Antibody variants against a bacterial HIRAN domain-containing protein

We begin with an antibody Fv, a paired heavy and light variable domain, modelled against a bacterial HIRAN domain-containing protein. Its loops rest on a surface made of short helices, strands and the turns between them.

Here is the target: MYEPSRVLLSFHIAGFQYADGALVLGDLKAGDKLTLCAERDNPHDPEAVAIYYGKTKLGYVPGNEVGPLSLMMYYGHEDVFEARVQQVAPERSPWHQVRVGLYVVDAR

And here is the starting design: VH: EVQLVQSGAEVKKPGSSVKVSCKASGYTIDKHGTHWVRQAPGQGLEWIGEINPAWDYTNYNQKFKDRATLTVDKSTSTAYMELSSLRSEDTAVYYCARTTPFKTYPPSLDIWGQGTLVTVSS VL: DIQMTQSPSSVSASVGDRVTITCKASQGISNYLAWYQQKPGKSPKLLIYAASPLASGVPSRFSDSGSGTDFTLTISSLQPEDFATYFCQQSYDDVLTFGGGTKVEIK

The two are predicted to dock like this:
């Protein structure tokens, strides 16, 4: 009776226009699952959390949103939440095209 | 050192066109959006548009869409803004600016060119 | 387009004064707001992001607050180098718009 329905964060993907999102934009749909990748070995930004659709890097969780998420991932708690596409707007400017929700996944 | 250096001041007649250059150094022009903003004498800032060469993407303020053209020459790391059908109210300082690094949010204009005065007089 | 209404249009102040500048959006823009400082004859300078301490080199006397439609830039103790015009700018819409500016002048 667990529902991944509680939103922790909602944001537009940072740097979407500089990553590979154009390759998959036509495939993205609301509800699609995304993968988060902490870039702990990134010397320029060790708090960075990249966002992937399969093998395709879409960009990052925004720097002003990422702190709590990065901390949870550092302590191994990434399995309590999931990232999903909330909105795809291909007609808008690239940095407004994909909005992501981070949801609580509760198995109780 | 990150810089945007613009071409020099121009004096134009009504009905003509102007093309302002904006040379980027110290970064890869493909990795940042380039925006153009103008400021008439004693006035505020008015956004003209943006270009992102990585996506072959341009976006214009509707006010300028029929008259403004933004381009980038990647080989020279230079952005260009061309404005046609000039009128006296187009007299302004024209700025190019790049966006903040892509993980910084919200995206903002962190490095500005020195500005190019375009004077349109009959 | 999203209109950005900035007030006051000017303020006369002394060194050491607290100065508050407001910016109001015609619709909700979340935290998609930036502030710029412009000195006479110079290009605008990115000053601060709304709700973000990420603008490097900005003195701690500058702060911002707000979200949605109402935003405030505060200079807690005005310094001689702070006499300038300040602009807000939204990036929520695909078309960027600026506030009309607030000129901070010496009294």
């Amino acid at each position: 009776m667990y529902e991944p329905s509680r939103v922790l964060l909602s944001f537009h993907i940072a740097g979407f226009q500089y990553a590979d999102g154009a390759l998959v934009l036509g495939d993205l749909k609301a509800g699609d699952k995304l993968t988060l990748c902490a870039e702990r070995d990134n010397p320029h930004d060790p708090e960075a959390v990249a966002i992937y659709y399969g093998k395709t890097k879409l960009g990052y969780v925004p720097g002003n949103e990422v702190g709590p998420l990065s901390l949870m991932m550092y302590y191994g708690h990434e399995d309590v939440f999931e990232a999903r596409v909330q909105q795809v707007a291909p007609e808008r400017s690239p940095w407004h095209q994909v909005r992501v929700g981070l949801y609580v996944v509760d198995a109780r | 050192e990150v810089q945007l250096v613009q071409s020099g001041a121009e004096v134009k007649k009504p009905g003509s066109s102007v093309k302002v250059s904006c040379k980027a150094s110290g970064y890869t022009i493909d990795k940042h959006g380039t925006h153009w903003v103008r400021q008439a004498p004693g006035q505020g800032l008015e956004w003209i548009g943006e270009i992102n060469p990585a996506w072959d993407y341009t976006n214009y303020n509707q006010k300028f869409k029929d008259r403004a053209t933004l381009t980038v020459d990647k080989s020279t790391s230079t952005a260009y803004m061309e404005l046609s059908s000039l009128r006296s109210e187009d007299t302004a300082v024209y700025y190019c600016a790049r966006t903040t690094p892509f993980k910084t949010y919200p995206p903002s204009l962190d490095i500005w060119g020195q500005g190019t005065l375009v004077t349109v007089s009959s | 387009d999203i209109q950005m209404t900035q007030s006051p249009s000017s303020v006369s102040a002394s060194v050491g004064d607290r100065v508050t500048i407001t910016c109001k959006a015609s619709q909700g823009i979340s935290n998609y707001l930036a502030w710029y400082q412009q000195k006479p004859g110079k290009s605008p300078k990115l000053l601060i992001y709304a709700a973000s301490p990420l603008a490097s080199g900005v003195p701690s006397r500058f702060s911002d607050s707000g979200s949605g439609t109402d935003f405030t830039l505060t200079i807690s103790s005005l310094q001689p180098e702070d006499f300038a015009t300040y602009f807000c700018q939204q990036s929520y819409d695909d078309v960027l718009t600026f506030g009309g500016g607030t000129k901070v002048e010496i009294k």

Every structure and every effect on binding that we discuss comes from computational prediction, and none from measurement. Antibody residues carry H: for the heavy chain or L: for the light, and are numbered sequentially along each chain. Residues without a prefix, such as the histidine H12, belong to the target.

In the starting pose, CDR-H3 lies across the middle of the site, reaching from Y18 and Y60 to D45, P62 and W95. In CDR-H2, H:W55 rests against F16, Q17, A22 and P94, while H:Y57 and H:N59 hydrogen bond to S93. The backbone of H:G33 bonds to Y18. On the light chain, CDR-L1 meets H12, and CDR-L3 meets R92, S93 and H96. We compare each candidate with the incumbent, the best design so far, which at first is this one.

1. We start with two mutations, F to Y at position H:102 and D to N at position L:94. H:F102, in CDR-H3, lies against G15, Y18 and Y60 and pairs its backbone with that of G15. L:D94, in CDR-L3, forms a salt bridge with R92 and hydrogen bonds to S93 and H96. Predicted affinity falls, and we keep the starting design. The candidate cannot be placed reliably on the target. An added hydroxyl may crowd the aromatic patch, and a neutral amide cannot form the salt bridge, but we cannot separate the two effects.

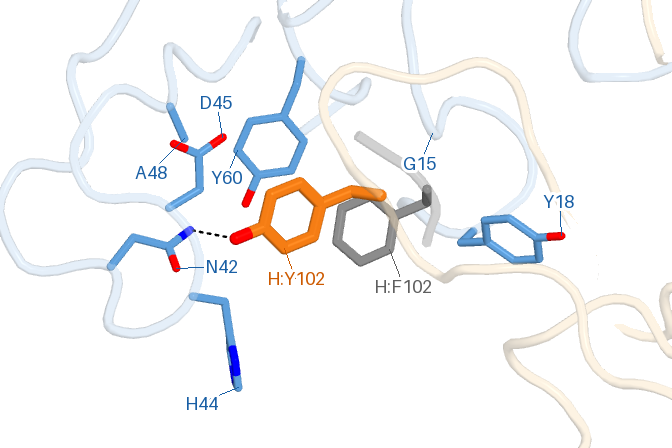
F to Y at position H:102, with the old side chain in gray, the new one in orange, and target residues including G15, Y18 and Y60 in blue. Throughout, dashed lines are the polar contacts of just the one model drawn; the text goes by what most predictions agree on, which may be fewer bonds.

2. Next comes Y to F at position L:32, in CDR-L1, where the tyrosine hydrogen bonds to H12. This is predicted to weaken binding, so the incumbent stays. The new pose is uncertain, but phenylalanine differs only in lacking the hydroxyl, which makes the bond to H12 the likely loss.

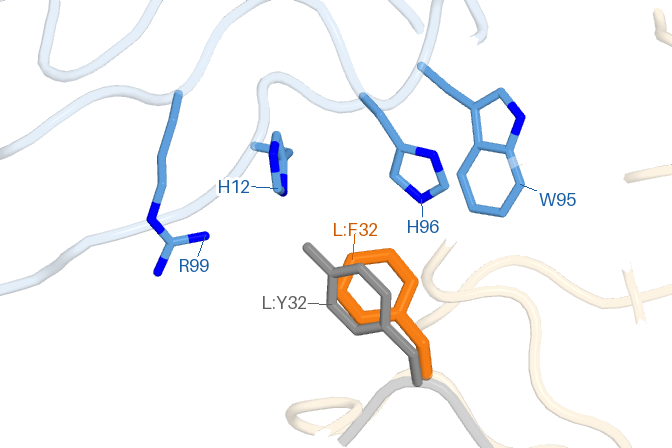
Y to F at position L:32, overlaid on the earlier pose, with H12, W95, H96 and R99.

3. This candidate changes CDR-H3 twice, Y to R at position H:105 and P to R at position H:107. The tyrosine rests against H12 and P62, and the proline against W95. Together the mutations are expected to reduce affinity sharply, and neither is kept. No dependable pose emerges. Plausibly, flexible charged chains are poor substitutes for rings lying against other rings, and removing the proline may also loosen the loop.

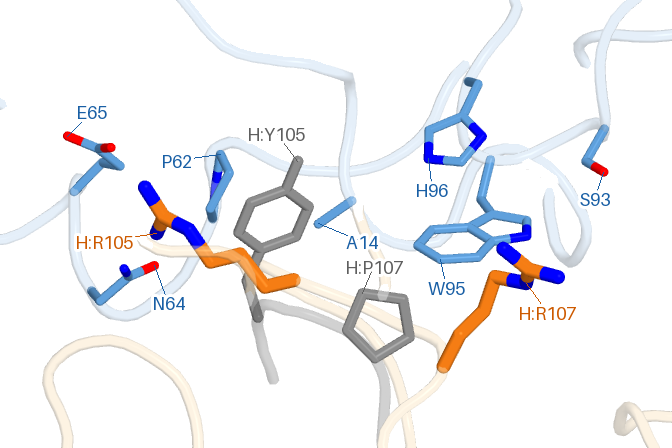
Y to R at position H:105 and P to R at position H:107, overlaid on the earlier pose, near P62, N64, E65 and W95.

4. Now consider S to N at position L:91, in CDR-L3. The serine hydrogen bonds to H96 through its backbone. Predicted affinity falls, and serine remains. Asparagine has the same backbone, and we have no trustworthy pose, so the contacts do not explain this. The larger side chain may simply fit less well beneath the loop.

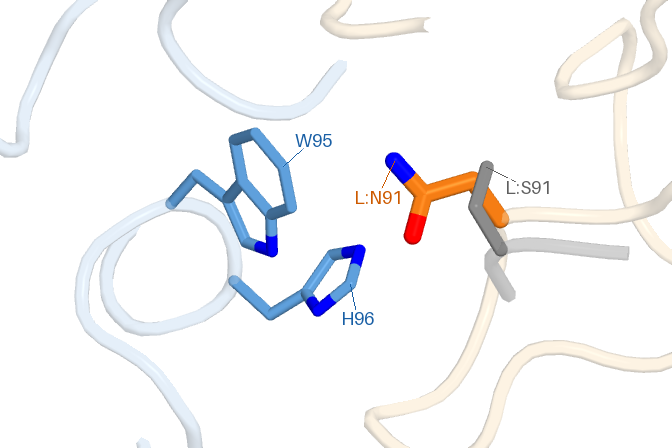
S to N at position L:91, beside W95 and H96.

5. Further along that loop, we try D to F at position L:94. The aspartate nestles against R92 and S93, pairing its charge with the arginine and hydrogen bonding to S93 and H96. The mutation is expected to reduce affinity and is set aside. We cannot say where the ring settles, but it offers neither charge nor hydrogen bonding groups, a probable mismatch for this polar patch.

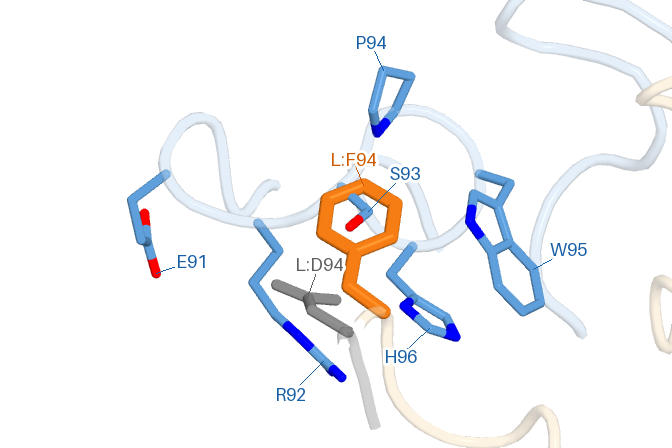
D to F at position L:94, overlaid on the earlier pose, with the target stretch from E91 to H96.

6. Here is a charge reversal in CDR-H3, K to E at position H:103. The lysine forms a salt bridge with D45, lies along A48 and Y60, and shares a backbone hydrogen bond with G63. Binding is predicted to weaken, so lysine stays. The pose is unresolved, though repulsion between glutamate and D45 is a reasonable explanation.

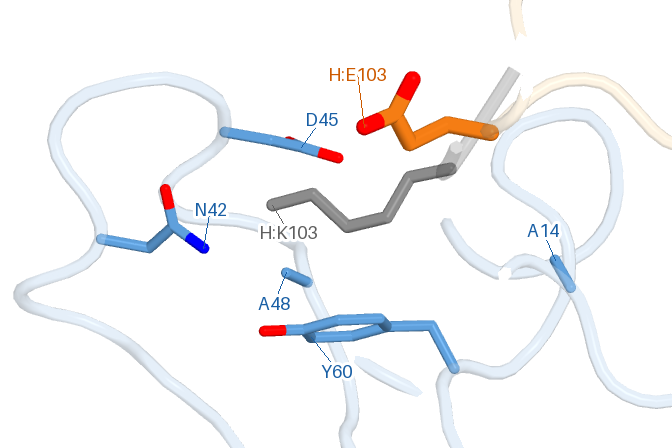
K to E at position H:103, near D45, A48 and Y60.

7. We now combine N to R at position H:52 with Y to R at position L:92. H:N52, in CDR-H2, only grazes Q17 and Y18, while L:Y92, in CDR-L3, hydrogen bonds through its backbone to R92 and H96. Predicted affinity falls, and the incumbent holds. With no reliable pose, we cannot assign blame. One arginine may be too bulky near Y18, and the other brings positive charge toward a region that already holds R92 and R99.

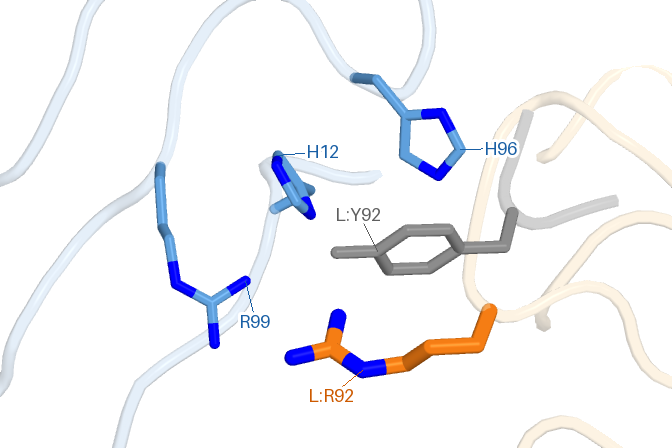
Y to R at position L:92, with H12, H96 and R99.

8. The next candidate carries only Y to N at position L:92, the tyrosine whose backbone bonds to R92 and H96. This is expected to enhance affinity, and it becomes the incumbent. Asparagine makes the same backbone bonds, so the contacts offer no explanation. Perhaps a small, neutral side chain is easier to accommodate where the main chain does the binding.

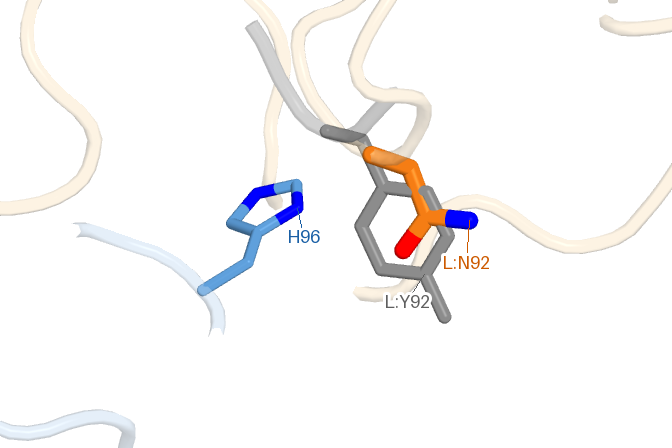
Y to N at position L:92, beside H96.

9. With L:N92 in place, we make H to L at position H:32, in CDR-H1, and N to Y at position L:31, in CDR-L1. The histidine just brushes Y18, and the asparagine scarcely reaches E65. Predicted affinity rises greatly, and both mutations pass into the incumbent. H:L32 now sits against Y18, while L:Y31 spreads over P62, N64 and E65 and hydrogen bonds to E65. The whole pose shifts as well. H:W55 gains contact with Q97, and H:Y57 reaches R92 and moves its hydrogen bond from the side chain of S93 to its backbone. Meanwhile H:G33 and H:N52 let go of Y18. The likely benefit is that marginal contacts become substantial ones, though we cannot divide the credit between the mutations.

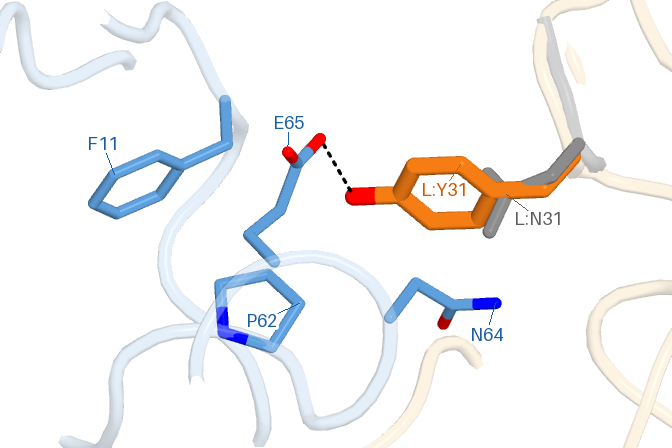
N to Y at position L:31, with the old binder overlaid on the new pose, near F11, P62, N64 and E65.

10. From that incumbent we try P to M at position H:101 and Y to H at position L:32. The CDR-H3 proline has only glancing contact with Y18. The tyrosine hydrogen bonds to H12 and, in this pose, leans on W95. The pair is predicted to weaken binding and is dropped. Methionine makes no more of Y18 than proline does, and histidine keeps the W95 contact but loses the bond to H12. The shorter ring probably cannot reach, which agrees with candidate 2, although replacing the proline may also contribute.

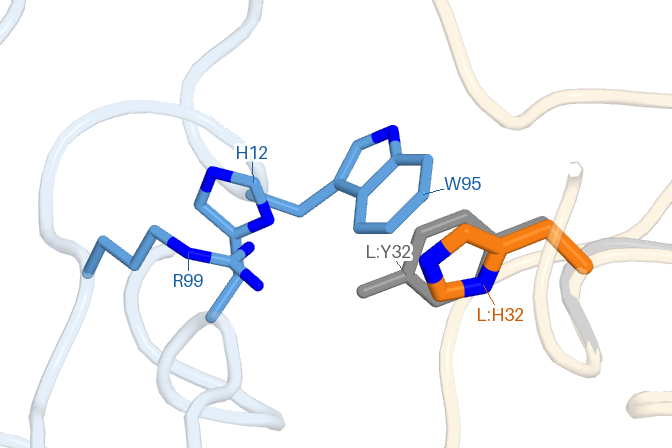
Y to H at position L:32, with H12, W95 and R99.

11. Now take T to V at position H:104, in CDR-H3. The threonine hydrogen bonds to D45, rests on Y60 and pairs its backbone with G63, all partners of H:K103 in the starting pose. Predicted affinity falls steeply, and threonine is retained. Valine preserves the contacts with Y60 and G63 but loses the bond to D45. It has nearly the same shape, with a methyl in place of the hydroxyl, so it seems to deprive the carboxylate of a partner while adding nothing in return.

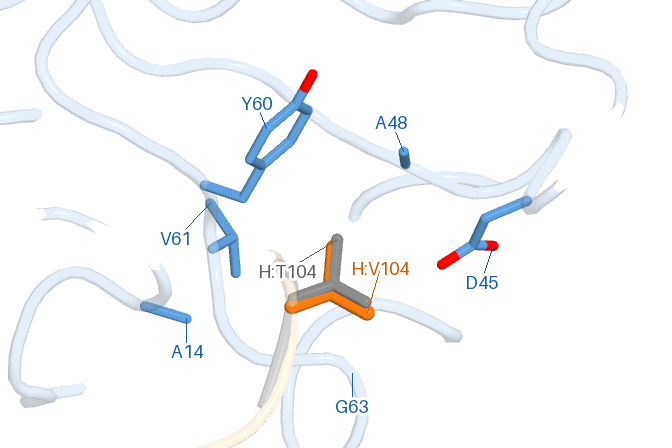
T to V at position H:104, near D45, A48, Y60 and G63.

12. We return to CDR-L3 for D to Q at position L:94. In the incumbent, the aspartate still forms its salt bridge with R92 and hydrogen bonds to H96 and the backbone of S93. The mutation is expected to reduce affinity greatly, and we leave it behind. No convincing pose is found. Glutamine can hydrogen bond, but it is longer and uncharged. Asparagine, phenylalanine and glutamine all remove the negative charge, which suggests that polarity alone is not enough opposite R92.

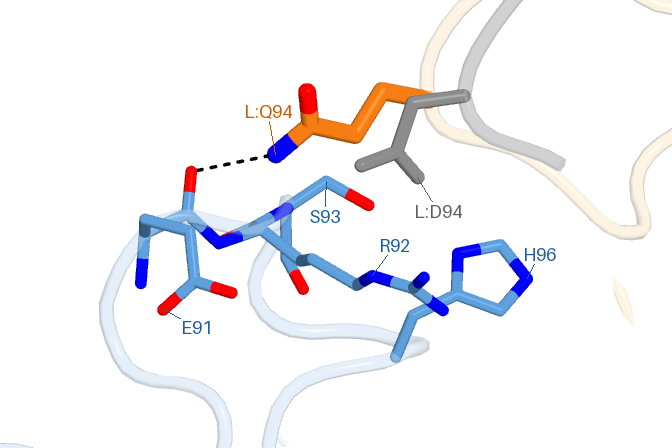
D to Q at position L:94, with E91, R92, S93 and H96.

13. This candidate repeats Y to F at position L:32 on the present incumbent, where the tyrosine bonds to H12 and touches W95. Binding is predicted to weaken severely, so tyrosine stays. This time we can inspect the pose. The ring still meets W95, but the bond to H12 is gone. Next door, L:Y31 loses its bond to E65, while L:D94 gains one to the side chain of S93. We can infer that the hydroxyl both engages H12 and helps to position CDR-L1.

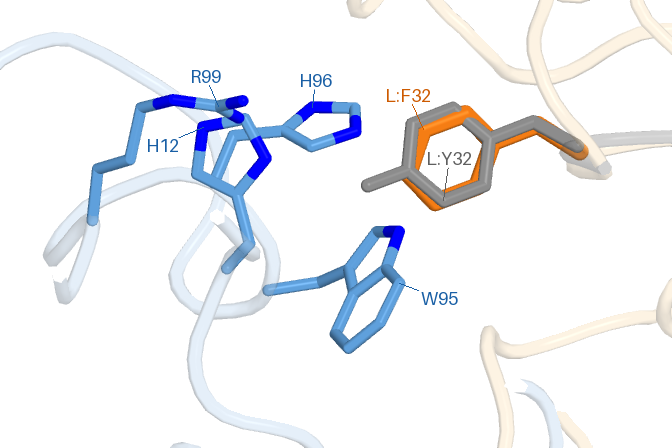
Y to F at position L:32, among H12, W95, H96 and R99.

14. Next is T to S at position H:100, in CDR-H3, where the threonine hydrogen bonds to Y18 through its backbone. The mutation is predicted to strengthen binding, giving us a new incumbent. Serine keeps the same bond, so the contacts leave the gain unexplained. Removing a methyl group might let the loop settle more comfortably.

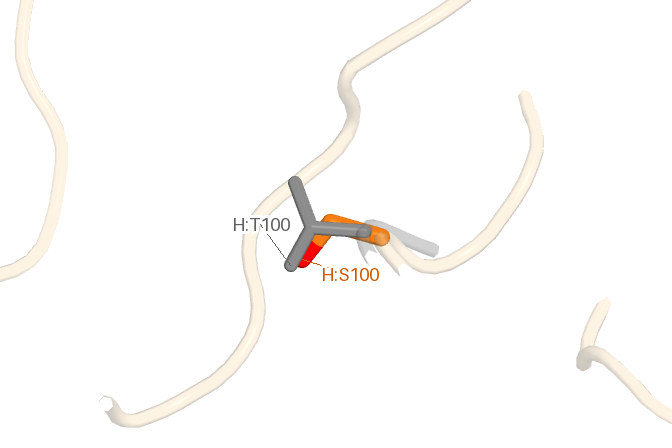
T to S at position H:100, with no target residue close enough to be drawn.

15. With H:S100 in place, we try T to L at position H:104. As before, the threonine hydrogen bonds to D45, lies on Y60 and pairs its backbone with G63. Predicted affinity is essentially unchanged, and the incumbent stands. Leucine loses the bond to D45 and keeps the one to G63, but it now presses against D45 and A48 as well as Y60. That extra contact may repay the lost hydrogen bond in a way the shorter valine cannot.

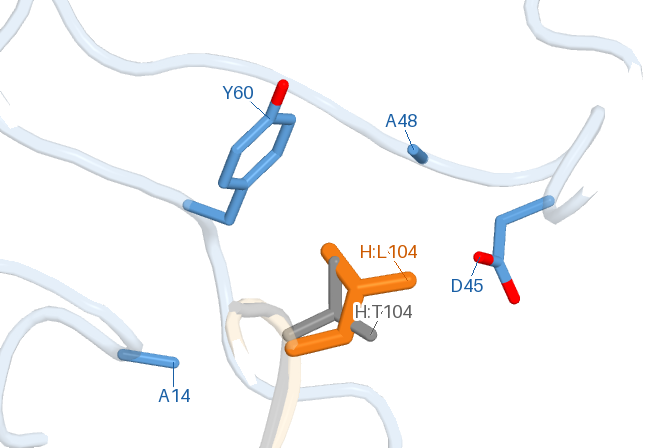
T to L at position H:104, with A14, D45, A48 and Y60.

The best design of the series is therefore candidate 14, whose predicted affinity is far above that of the start and whose interface is modelled with confidence. It carries H to L at position H:32, T to S at position H:100, N to Y at position L:31 and Y to N at position L:92.

Here is its sequence: VH: EVQLVQSGAEVKKPGSSVKVSCKASGYTIDKLGTHWVRQAPGQGLEWIGEINPAWDYTNYNQKFKDRATLTVDKSTSTAYMELSSLRSEDTAVYYCARTSPFKTYPPSLDIWGQGTLVTVSS VL: DIQMTQSPSSVSASVGDRVTITCKASQGISYYLAWYQQKPGKSPKLLIYAASPLASGVPSRFSDSGSGTDFTLTISSLQPEDFATYFCQQSNDDVLTFGGGTKVEIK

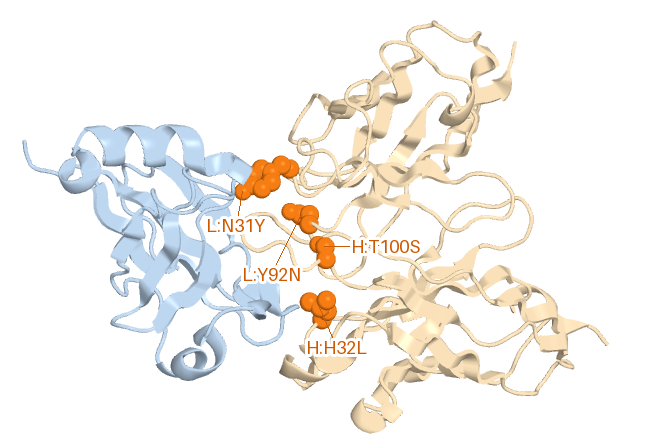
The whole final complex, with the target in pale blue, the binder in pale orange, and the side chains that differ from the start as orange spheres.

So what does this target want from a binder? On the light chain, the predictions favor specific polar partners: an aspartate at L:94 facing R92, S93 and H96, and a tyrosine at L:32 with its ring on W95 and its hydroxyl at H12. They also favor, as a pair, a tyrosine at L:31 covering P62, N64 and E65 and a leucine at H:32 against Y18. Where the backbone makes the bond, they prefer modest, neutral side chains, namely serine at L:91 and H:100 and asparagine at L:92.

On the heavy chain, the aromatic H:W55 and H:Y57 cover the surface from F16 and Q17 across to P94, although neither is varied here. In the final pose of CDR-H3, H:K103 pairs its backbone with G15 and lies on Y60, H:Y105 meets G63 and N64, and H:P106 and H:P107 rest on W95. Position H:104 is served about equally by threonine, which bonds to D45, and leucine, which fills the space beside it.

The predictions disfavor removing the charge at L:94 or the hydroxyl at L:32, and placing valine at H:104. In the starting pose they also count against an acid at H:103, asparagine at L:91, and both pairs of arginines we tried. Overall, they favor a binder that preserves its well-matched polar contacts and fills out the places where it only skims the target.